# Side-chain changes in a minibinder against a bacterial cupin

The target is a bacterial cupin type-2 domain-containing protein.

Target sequence: MASTAVEQSISIASVSADLPILKEATTSRVVVNNDVLRVVDFVFDAGQLLTEHASPKAVVVTLLEGEMEFDVAGETTLLSDGGMIYLAPGERHALRAVTPCRMRLVMVNV

Starting minibinder sequence: NPGSEEKFIYIIPLAGGEAILVFVTKKGNKVRLQAYYVDKDGEEEFAFQKKKENLPVTEESIVELVKKIKPRYFENQ

Predicted starting complex, target first:
Amino acid sequence: MASTAVEQSISIASVSADLPILKEATTSRVVVNNDVLRVVDFVFDAGQLLTEHASPKAVVVTLLEGEMEFDVAGETTLLSDGGMIYLAPGERHALRAVTPCRMRLVMVNV
Amino acid sequence: NPGSEEKFIYIIPLAGGEAILVFVTKKGNKVRLQAYYVDKDGEEEFAFQKKKENLPVTEESIVELVKKIKPRYFENQ
Repeated sequence: MASTAVEQSISIASVSADLPILKEATTSRVVVNNDVLRVVDFVFDAGQLLTEHASPKAVVVTLLEGEMEFDVAGETTLLSDGGMIYLAPGERHALRAVTPCRMRLVMVNV
Repeated sequence: NPGSEEKFIYIIPLAGGEAILVFVTKKGNKVRLQAYYVDKDGEEEFAFQKKKENLPVTEESIVELVKKIKPRYFENQ
């Protein structure tokens, strides 16, 4: 929502404290958003999915907690705690939470 | 007909020309919400999706649920 100045450092002791996993829901929180990059946390109840889509940005996906099936280029990877995917700009992808999940995206303008 | 899908769109204005766009699909007593934050330039950002049973599909109930799920959007309103 709010822009984060490129020149201003921020620290957040816990994003998860203010982002509960809700029943049958996917919710997100924008943590950083400026002209350089955007950081967004997503939380998923088990069974939640995001259908195939793409971003014009380069994206690093980190699974902070849980197990998630992540589809890229016809390949499915089962991510677990600390699992990571790099998505090239324009790369189509989809995902499904096997368990309740917490995921962090760092999206970089290119 | 409780087997039919009904679709609704709600726009919740926020300060500064921002808004929340909520797509609602109702089938019988089951309601699915997909919500997006929209900035002043019209760029959309995923906010949440949620399934709920027996939610009245009215502006008042949708706004209250959105406030419960995403209270930070309503800070400084």

All structures and binding effects described here are computed rather than measured.

## Alanine 19 to lysine, glutamate 45 to tryptophan, isoleucine 62 to valine

Glu45, on the binder's fourth strand, lies against target Val30 and forms a salt bridge with target Arg38; binder Ala19 and Ile62 make no steady target contact. Together, the changes push predicted binding upward, and this variant becomes the baseline for further trials.

Trp45 covers target Val30, Asn33 and Arg38, while binder Glu43 takes over the salt bridge. The broad indole plausibly buries more surface, though its contribution is not isolated.

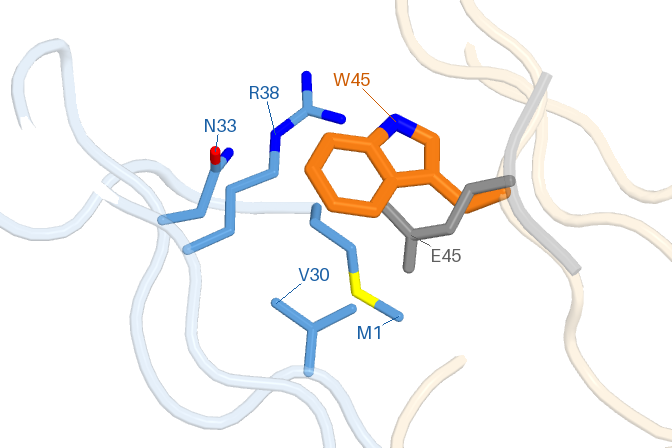
Glutamate 45 (gray) to tryptophan (orange), with target Met1, Val30, Asn33 and Arg38 in blue. The close-ups each come from a single predicted structure, whose polar contacts are dashed; only those that persist from model to model count as bonds in the text.

## Glutamate 43 to alanine, phenylalanine 46 to asparagine, alanine 47 to asparagine

On the same strand, Glu43 pairs with target Arg38, Phe46 rests on target Thr26, Ser28 and Phe42, and Ala47 bonds to the backbone of target Ser28. The variant is predicted to reduce affinity greatly. No reliable complex emerges, perhaps because asparagine suits strands poorly and cannot replace aromatic packing.

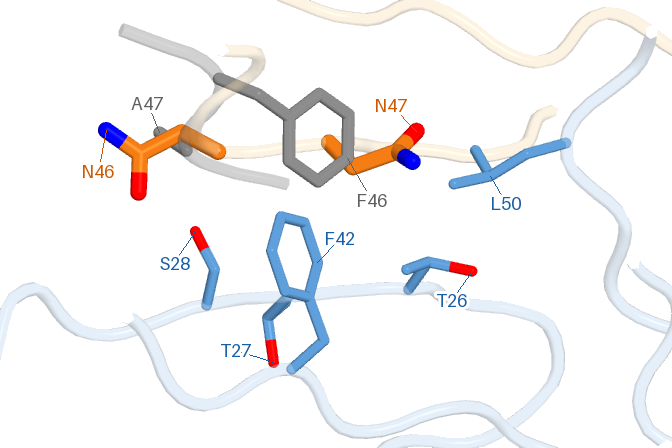
Phenylalanine 46 and alanine 47 to asparagine, near target Thr26, Ser28 and Phe42.

## Lysine 50 to arginine, arginine 72 to proline

Binder Lys50 touches target Ala25 and bonds to the backbone of target Lys23. Arg72, in the binder's second helix, pairs with target Asp18. These changes sharply weaken predicted affinity and leave the binder's placement uncertain. Proline may distort the helix, although Arg50 could also contribute.

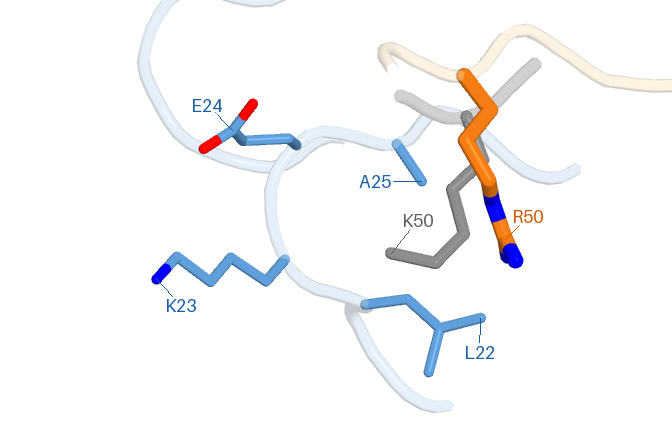
Lysine 50 to arginine, beside target Lys23, Glu24 and Ala25.

## Glutamate 43 to phenylalanine, arginine 72 to isoleucine

Binder Glu43 and Arg72 form salt bridges with target Arg38 and Asp18, respectively. Following the changes, modelled binding is much reduced. Neither hydrophobic replacement touches the target steadily, suggesting that charge pairing is lost without compensation.

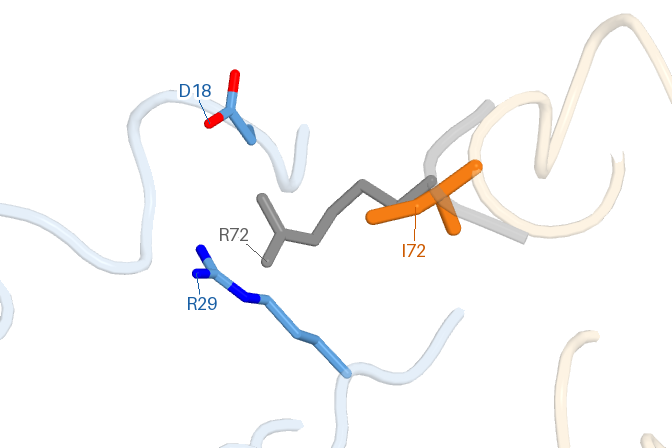
Arginine 72 to isoleucine, with target Asp18 and Arg29.

## Tryptophan 45 to aspartate, phenylalanine 46 to glutamine, lysine 51 to alanine

Binder Trp45 and Phe46 cover the patches around target Val30 and Phe42, while Lys51 packs and pairs backbones with target Glu24. The changes push predicted binding steeply downward. No dependable binding mode remains, probably because so much packing surface disappears at once.

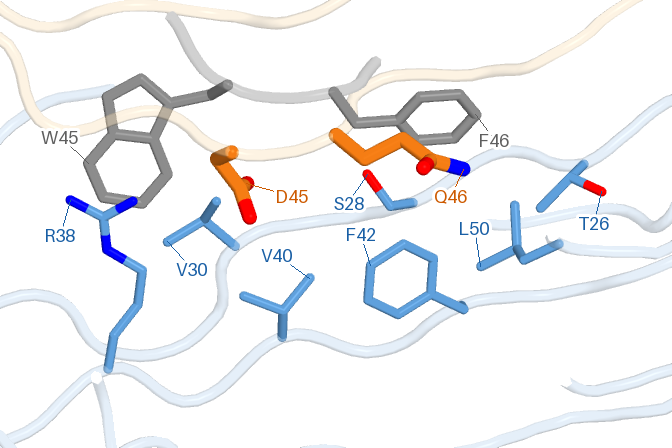
Tryptophan 45 to aspartate and phenylalanine 46 to glutamine, near target Val30, Arg38 and Phe42.

## Alanine 47 to tyrosine, glutamine 49 to tyrosine

Binder Ala47 and Gln49 pair with the backbones of target Ser28 and Thr26, and Gln49 also hydrogen-bonds to target Gln48 and Leu49. This variant is computed to be strongly affinity-reducing. The binder cannot be placed reliably; bulky rings may prevent the strands from meeting.

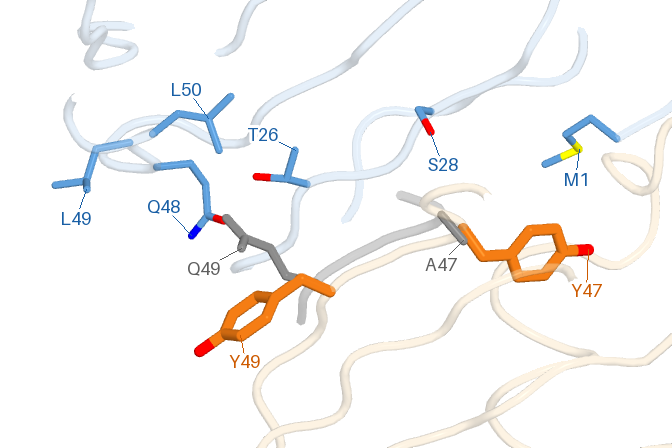
Alanine 47 and glutamine 49 to tyrosine, near target Thr26, Ser28 and Gln48.

## Leucine 21 to valine, phenylalanine 23 to tyrosine

Both residues lie on the binder's second strand, without steady target contact. The changes leave predicted affinity about as it is and are not kept. Neither replacement engages the target, which probably explains the indifference.

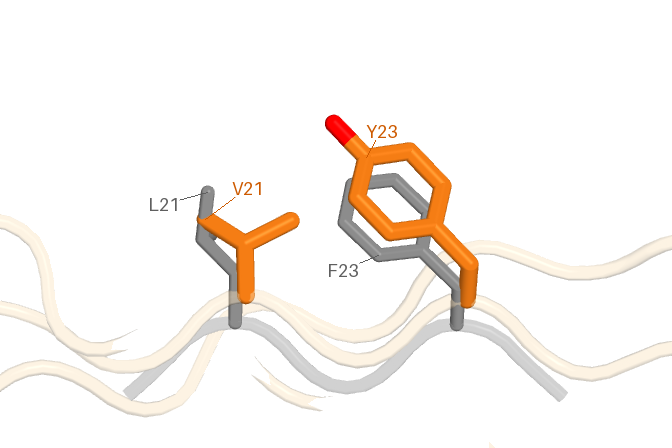
Leucine 21 to valine and phenylalanine 23 to tyrosine, with no target residue close enough to draw.

## Glutamate 18 to valine, isoleucine 69 to methionine

Binder Glu18 grazes target Met1, and Ile69, in the first helix, sits against target Leu22. Following these changes, predicted binding falls greatly.

Both contacts persist, but binder Tyr37 and Lys70 lose hydrogen bonds to target Met1 and Ser28, and binder Tyr73 leaves Met1. The cost may therefore lie in a rearrangement of neighbouring residues.

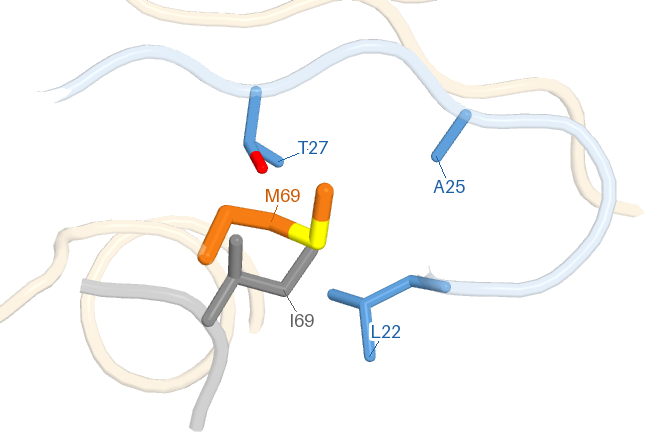
Isoleucine 69 to methionine, with target Leu22, Ala25 and Thr27.

## Glutamate 43 to aspartate, phenylalanine 48 to methionine, lysine 51 to phenylalanine

These fourth-strand residues contact target Arg38, Thr27 and Glu24, respectively. The changes push predicted binding downward.

Asp43 loses the salt bridge, presumably being too short, Met48 only brushes the target, and binder Gln49 loosens its hold on target Thr26. Phe51 adds packing against target Gln48, apparently without offsetting these losses.

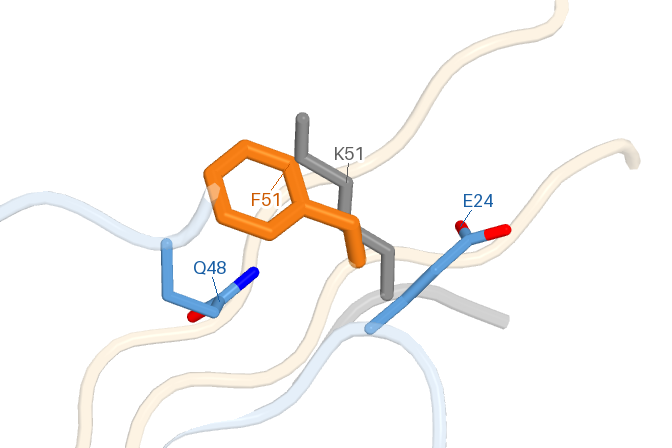
Lysine 51 to phenylalanine, beside target Glu24 and Gln48.

## Tryptophan 45 to glutamate, valine 62 to isoleucine, lysine 70 to glutamine

Binder Trp45 covers target Val30, Asn33 and Arg38, Val62 has no steady partner, and loop residue Lys70 bonds to the backbone of target Ser28. The variant is roughly affinity-neutral in the model, so the baseline stands.

Glu45 retains only Val30, and the salt bridges of binder Glu43 and Arg72 disappear. Gln70 keeps its bond and meets target Thr27, while Arg72 settles against target Arg29, so gains may balance losses.

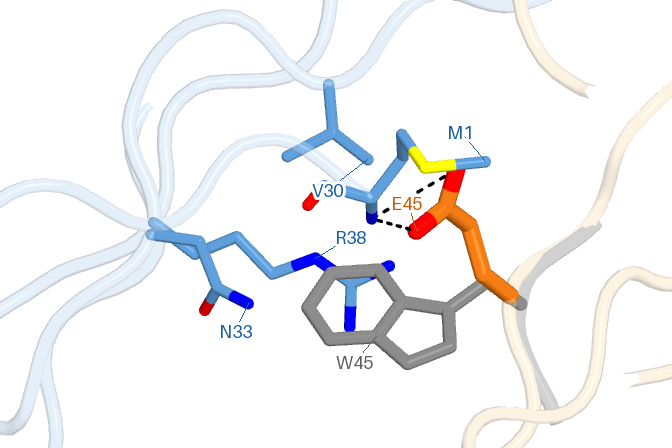
Tryptophan 45 to glutamate, with target Val30, Asn33 and Arg38.

## Lysine 50 to leucine, lysine 70 to tyrosine

These binder lysines hydrogen-bond to the target backbone at Lys23 and Ser28, respectively. Replacing them weakens predicted affinity.

Tyr70 preserves its bond, whereas Leu50 keeps only the packing against target Ala25, and binder Phe46 loses its packing on Ser28. Leucine's lack of a side-chain hydrogen-bond donor is one likely cause.

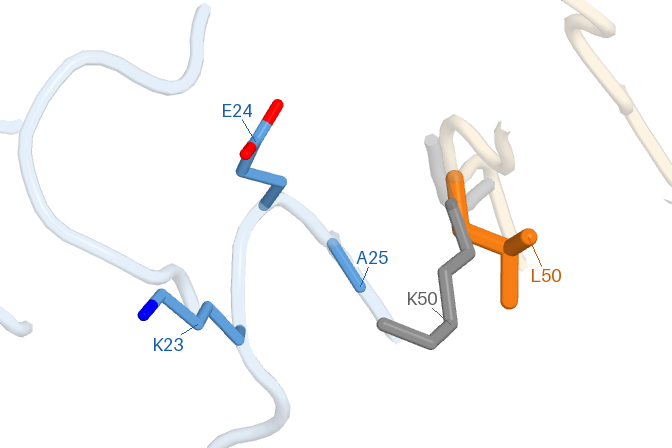
Lysine 50 to leucine, near target Lys23 and Ala25.

## Glutamate 43 to leucine, glutamine 49 to phenylalanine

Binder Glu43 pairs with target Arg38, and Gln49 bonds to target Thr26, Gln48 and Leu49. Following the changes, predicted binding is greatly reduced, with no trustworthy complex. Neither new side chain can make polar bonds, and the ring may crowd the paired strands.

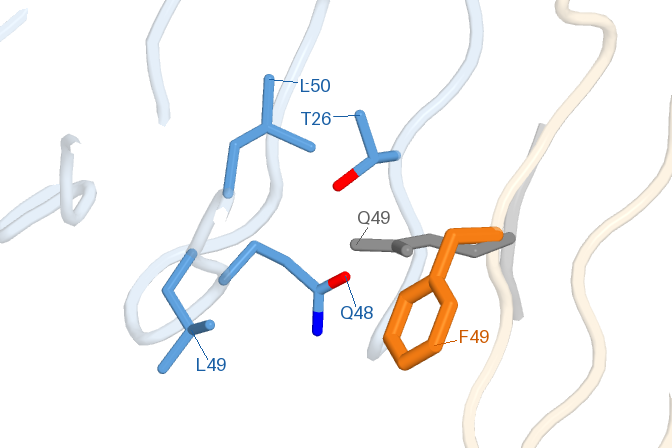
Glutamine 49 to phenylalanine, near target Thr26, Gln48 and Leu49.

## Glutamate 43 to arginine, lysine 50 to alanine

Binder Glu43 engages target Arg38, while Lys50 reaches target Lys23 and Ala25. These changes drive computed binding far downward. Arg43 has no steady partner and may be repelled by Arg38; Ala50 loses the hydrogen bond and merely skims target Glu24 and Ala25.

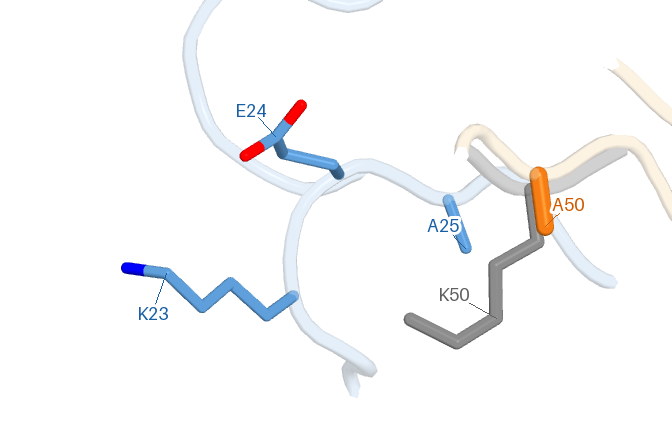
Lysine 50 to alanine, with target Lys23, Glu24 and Ala25.

## Tyrosine 37 to leucine, lysine 51 to tyrosine

Tyr37, on the binder's third strand, packs and hydrogen-bonds with target Met1, and Lys51 lies against target Glu24. The variant is predicted to enhance affinity and becomes the baseline.

Tyr51 keeps the Glu24 contacts and reaches target Gln48. Leu37 still touches Met1, now joined by a hydrogen bond from binder Glu18 and packing from binder Asp39, while Gln49 retains only its backbone pairing. Since Phe51 made similar contacts in a poorer variant, the ring alone cannot be credited.

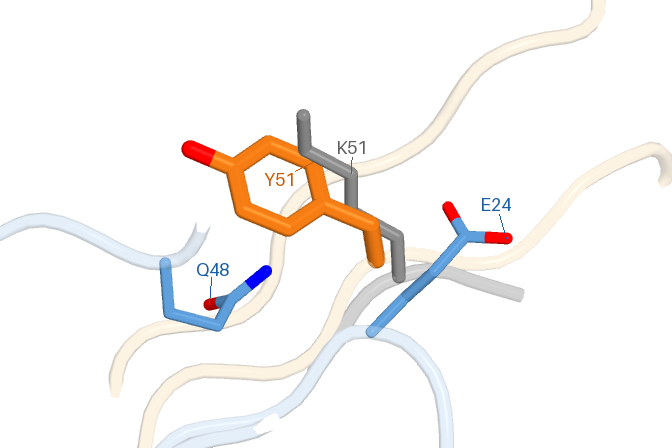
Lysine 51 to tyrosine, beside target Glu24 and Gln48.

## Lysine 50 to glutamate, tyrosine 51 to glycine, isoleucine 69 to tyrosine

Binder Lys50 bonds to target Lys23, Tyr51 covers target Glu24 and Gln48, and Ile69 meets target Leu22. The changes severely weaken predicted affinity.

Tyr69 extends to target Ala25 and Thr27, but the Lys23 bond, the packing at position 51 and the salt bridge of binder Arg72 vanish. Flexible glycine may also loosen the strand.

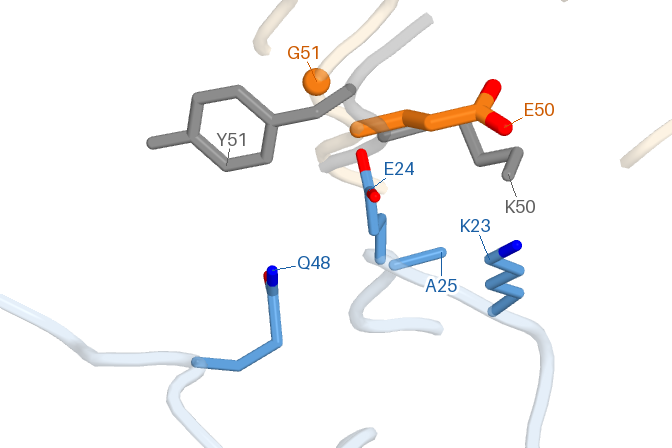
Lysine 50 to glutamate and tyrosine 51 to glycine, near target Lys23, Glu24 and Gln48.

## Glutamine 49 to proline, tyrosine 51 to isoleucine

These binder residues pair with the backbones of target Thr26 and Glu24. Following their replacement, modelled binding drops sharply and the complex becomes uncertain. Proline lacks an amide hydrogen and probably interrupts the strand pairing.

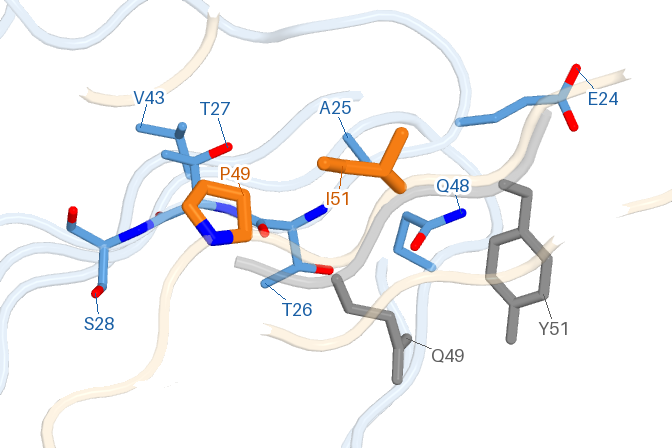
Glutamine 49 to proline and tyrosine 51 to isoleucine, superimposed on the earlier design's pose beside target Glu24, Thr26 and Gln48.

## Alanine 47 to asparagine, glutamine 49 to arginine

Binder Ala47 and Gln49 hold target Ser28 and Thr26 through backbone bonds. The variant is expected to be strongly affinity-reducing. Yet those bonds survive, Arg49 adds one to target Leu49, and only binder Asp39 leaves target Met1. The contacts do not explain so large a decline.

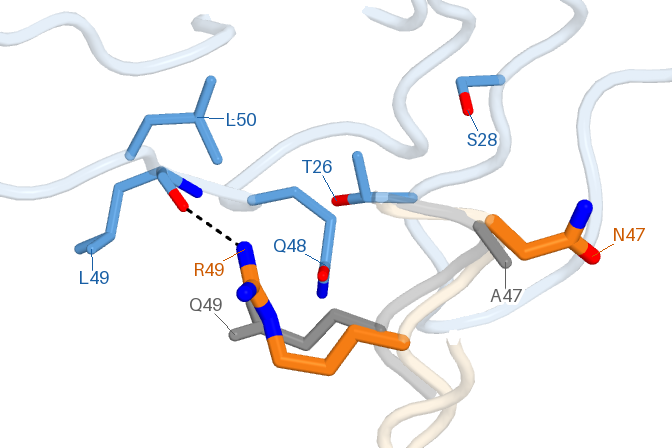
Alanine 47 to asparagine and glutamine 49 to arginine, near target Thr26, Ser28 and Leu49.

## Glutamine 49 to serine, lysine 70 to glutamine

Binder Gln49 and Lys70 bond to the target backbone at Thr26 and Ser28. The changes improve predicted affinity, and both enter the baseline.

Those bonds persist. Binder Glu18 and Arg72 gain packing on target Met1 and Arg29, while binder Asp39 and Tyr51 part from target Met1 and Gln48. Serine may fit more easily, and removing a positive charge may suit this arginine-bearing surface, but the contacts offer no clear explanation.

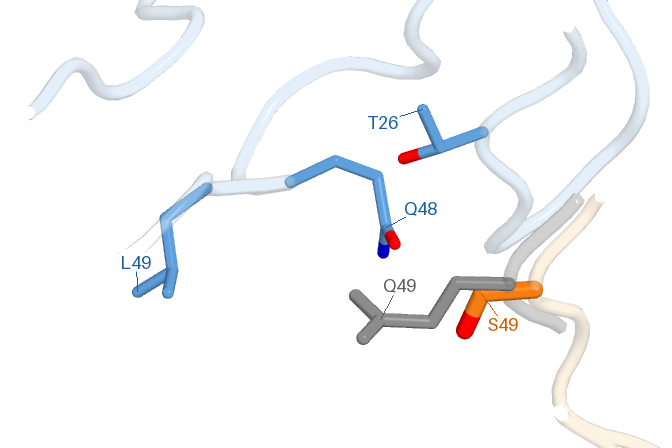
Glutamine 49 to serine, with target Thr26, Gln48 and Leu49.

## Tryptophan 45 to glutamate, serine 49 to glutamine, tyrosine 51 to lysine

Binder Trp45 now spans target Met1, Val30, Asn33 and Arg38, while Ser49 and Tyr51 pair with target Thr26 and Glu24. Following this return to the starting residues, predicted binding is greatly reduced.

Gln49 recovers its hydrogen bonds, but Glu45 misses Asn33 and Arg38, and binder Ala47 loses a bond to target Ser28. Aromatic surface may matter more here than additional polar bonds.

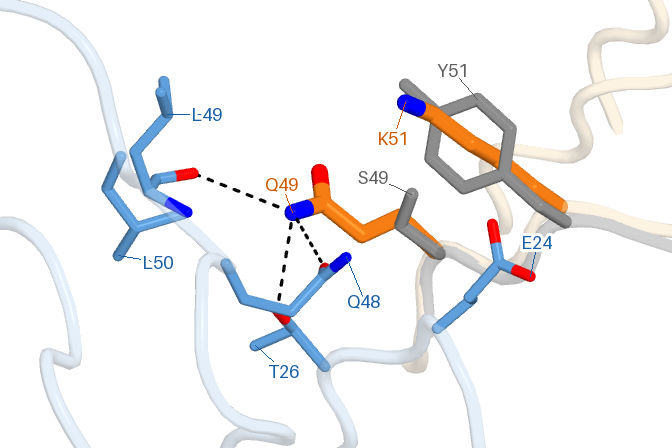
Serine 49 to glutamine and tyrosine 51 to lysine, near target Glu24, Thr26 and Gln48.

## The resulting design and the target's preferences

The best design combines alanine 19 to lysine, tyrosine 37 to leucine, glutamate 45 to tryptophan, glutamine 49 to serine, lysine 51 to tyrosine, isoleucine 62 to valine and lysine 70 to glutamine. It is predicted to bind far better than the start, through a confidently modelled interface.

Final sequence: NPGSEEKFIYIIPLAGGEKILVFVTKKGNKVRLQAYLVDKDGEEWFAFSKYKENLPVTEESVVELVKKIQPRYFENQ

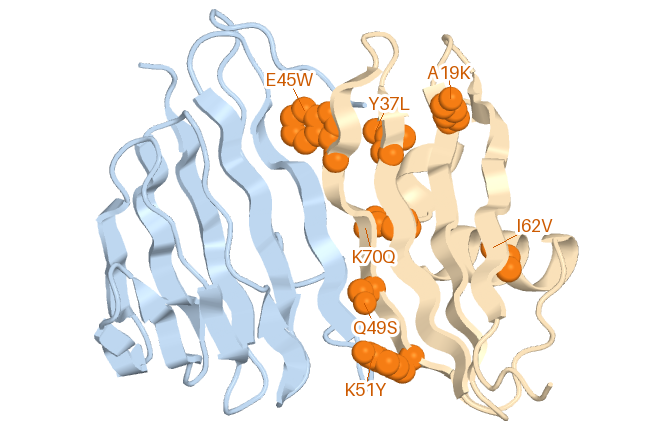
The final complex, with the target pale blue, the binder pale orange and side chains that differ from the start as orange spheres.

The predictions favor a binder strand whose positions 47, 49 and 51 pair with the backbone of target Ser28, Thr26 and Glu24. Small side chains suit 47 and 49, although glutamine is tolerated at 49. Aromatic residues are favored around them: Trp45 over target Val30 and Arg38, Phe46 against target Phe42, Phe48 on target Thr27 and Tyr51 on target Glu24.

Polar contacts flank this core, with Glu43 reaching target Arg38 and Lys50 the backbone of target Lys23. Further support comes from Ile69 on target Leu22, Gln70 at target Ser28, and Glu18 and Leu37 around target Met1.

Because every trial combines changes, these single-position preferences remain inferences. The predictions weigh against proline in the pairing strand or second helix, aromatic rings at 47 or 49, polar replacements for Phe46, and substitution of Glu43 or Lys50.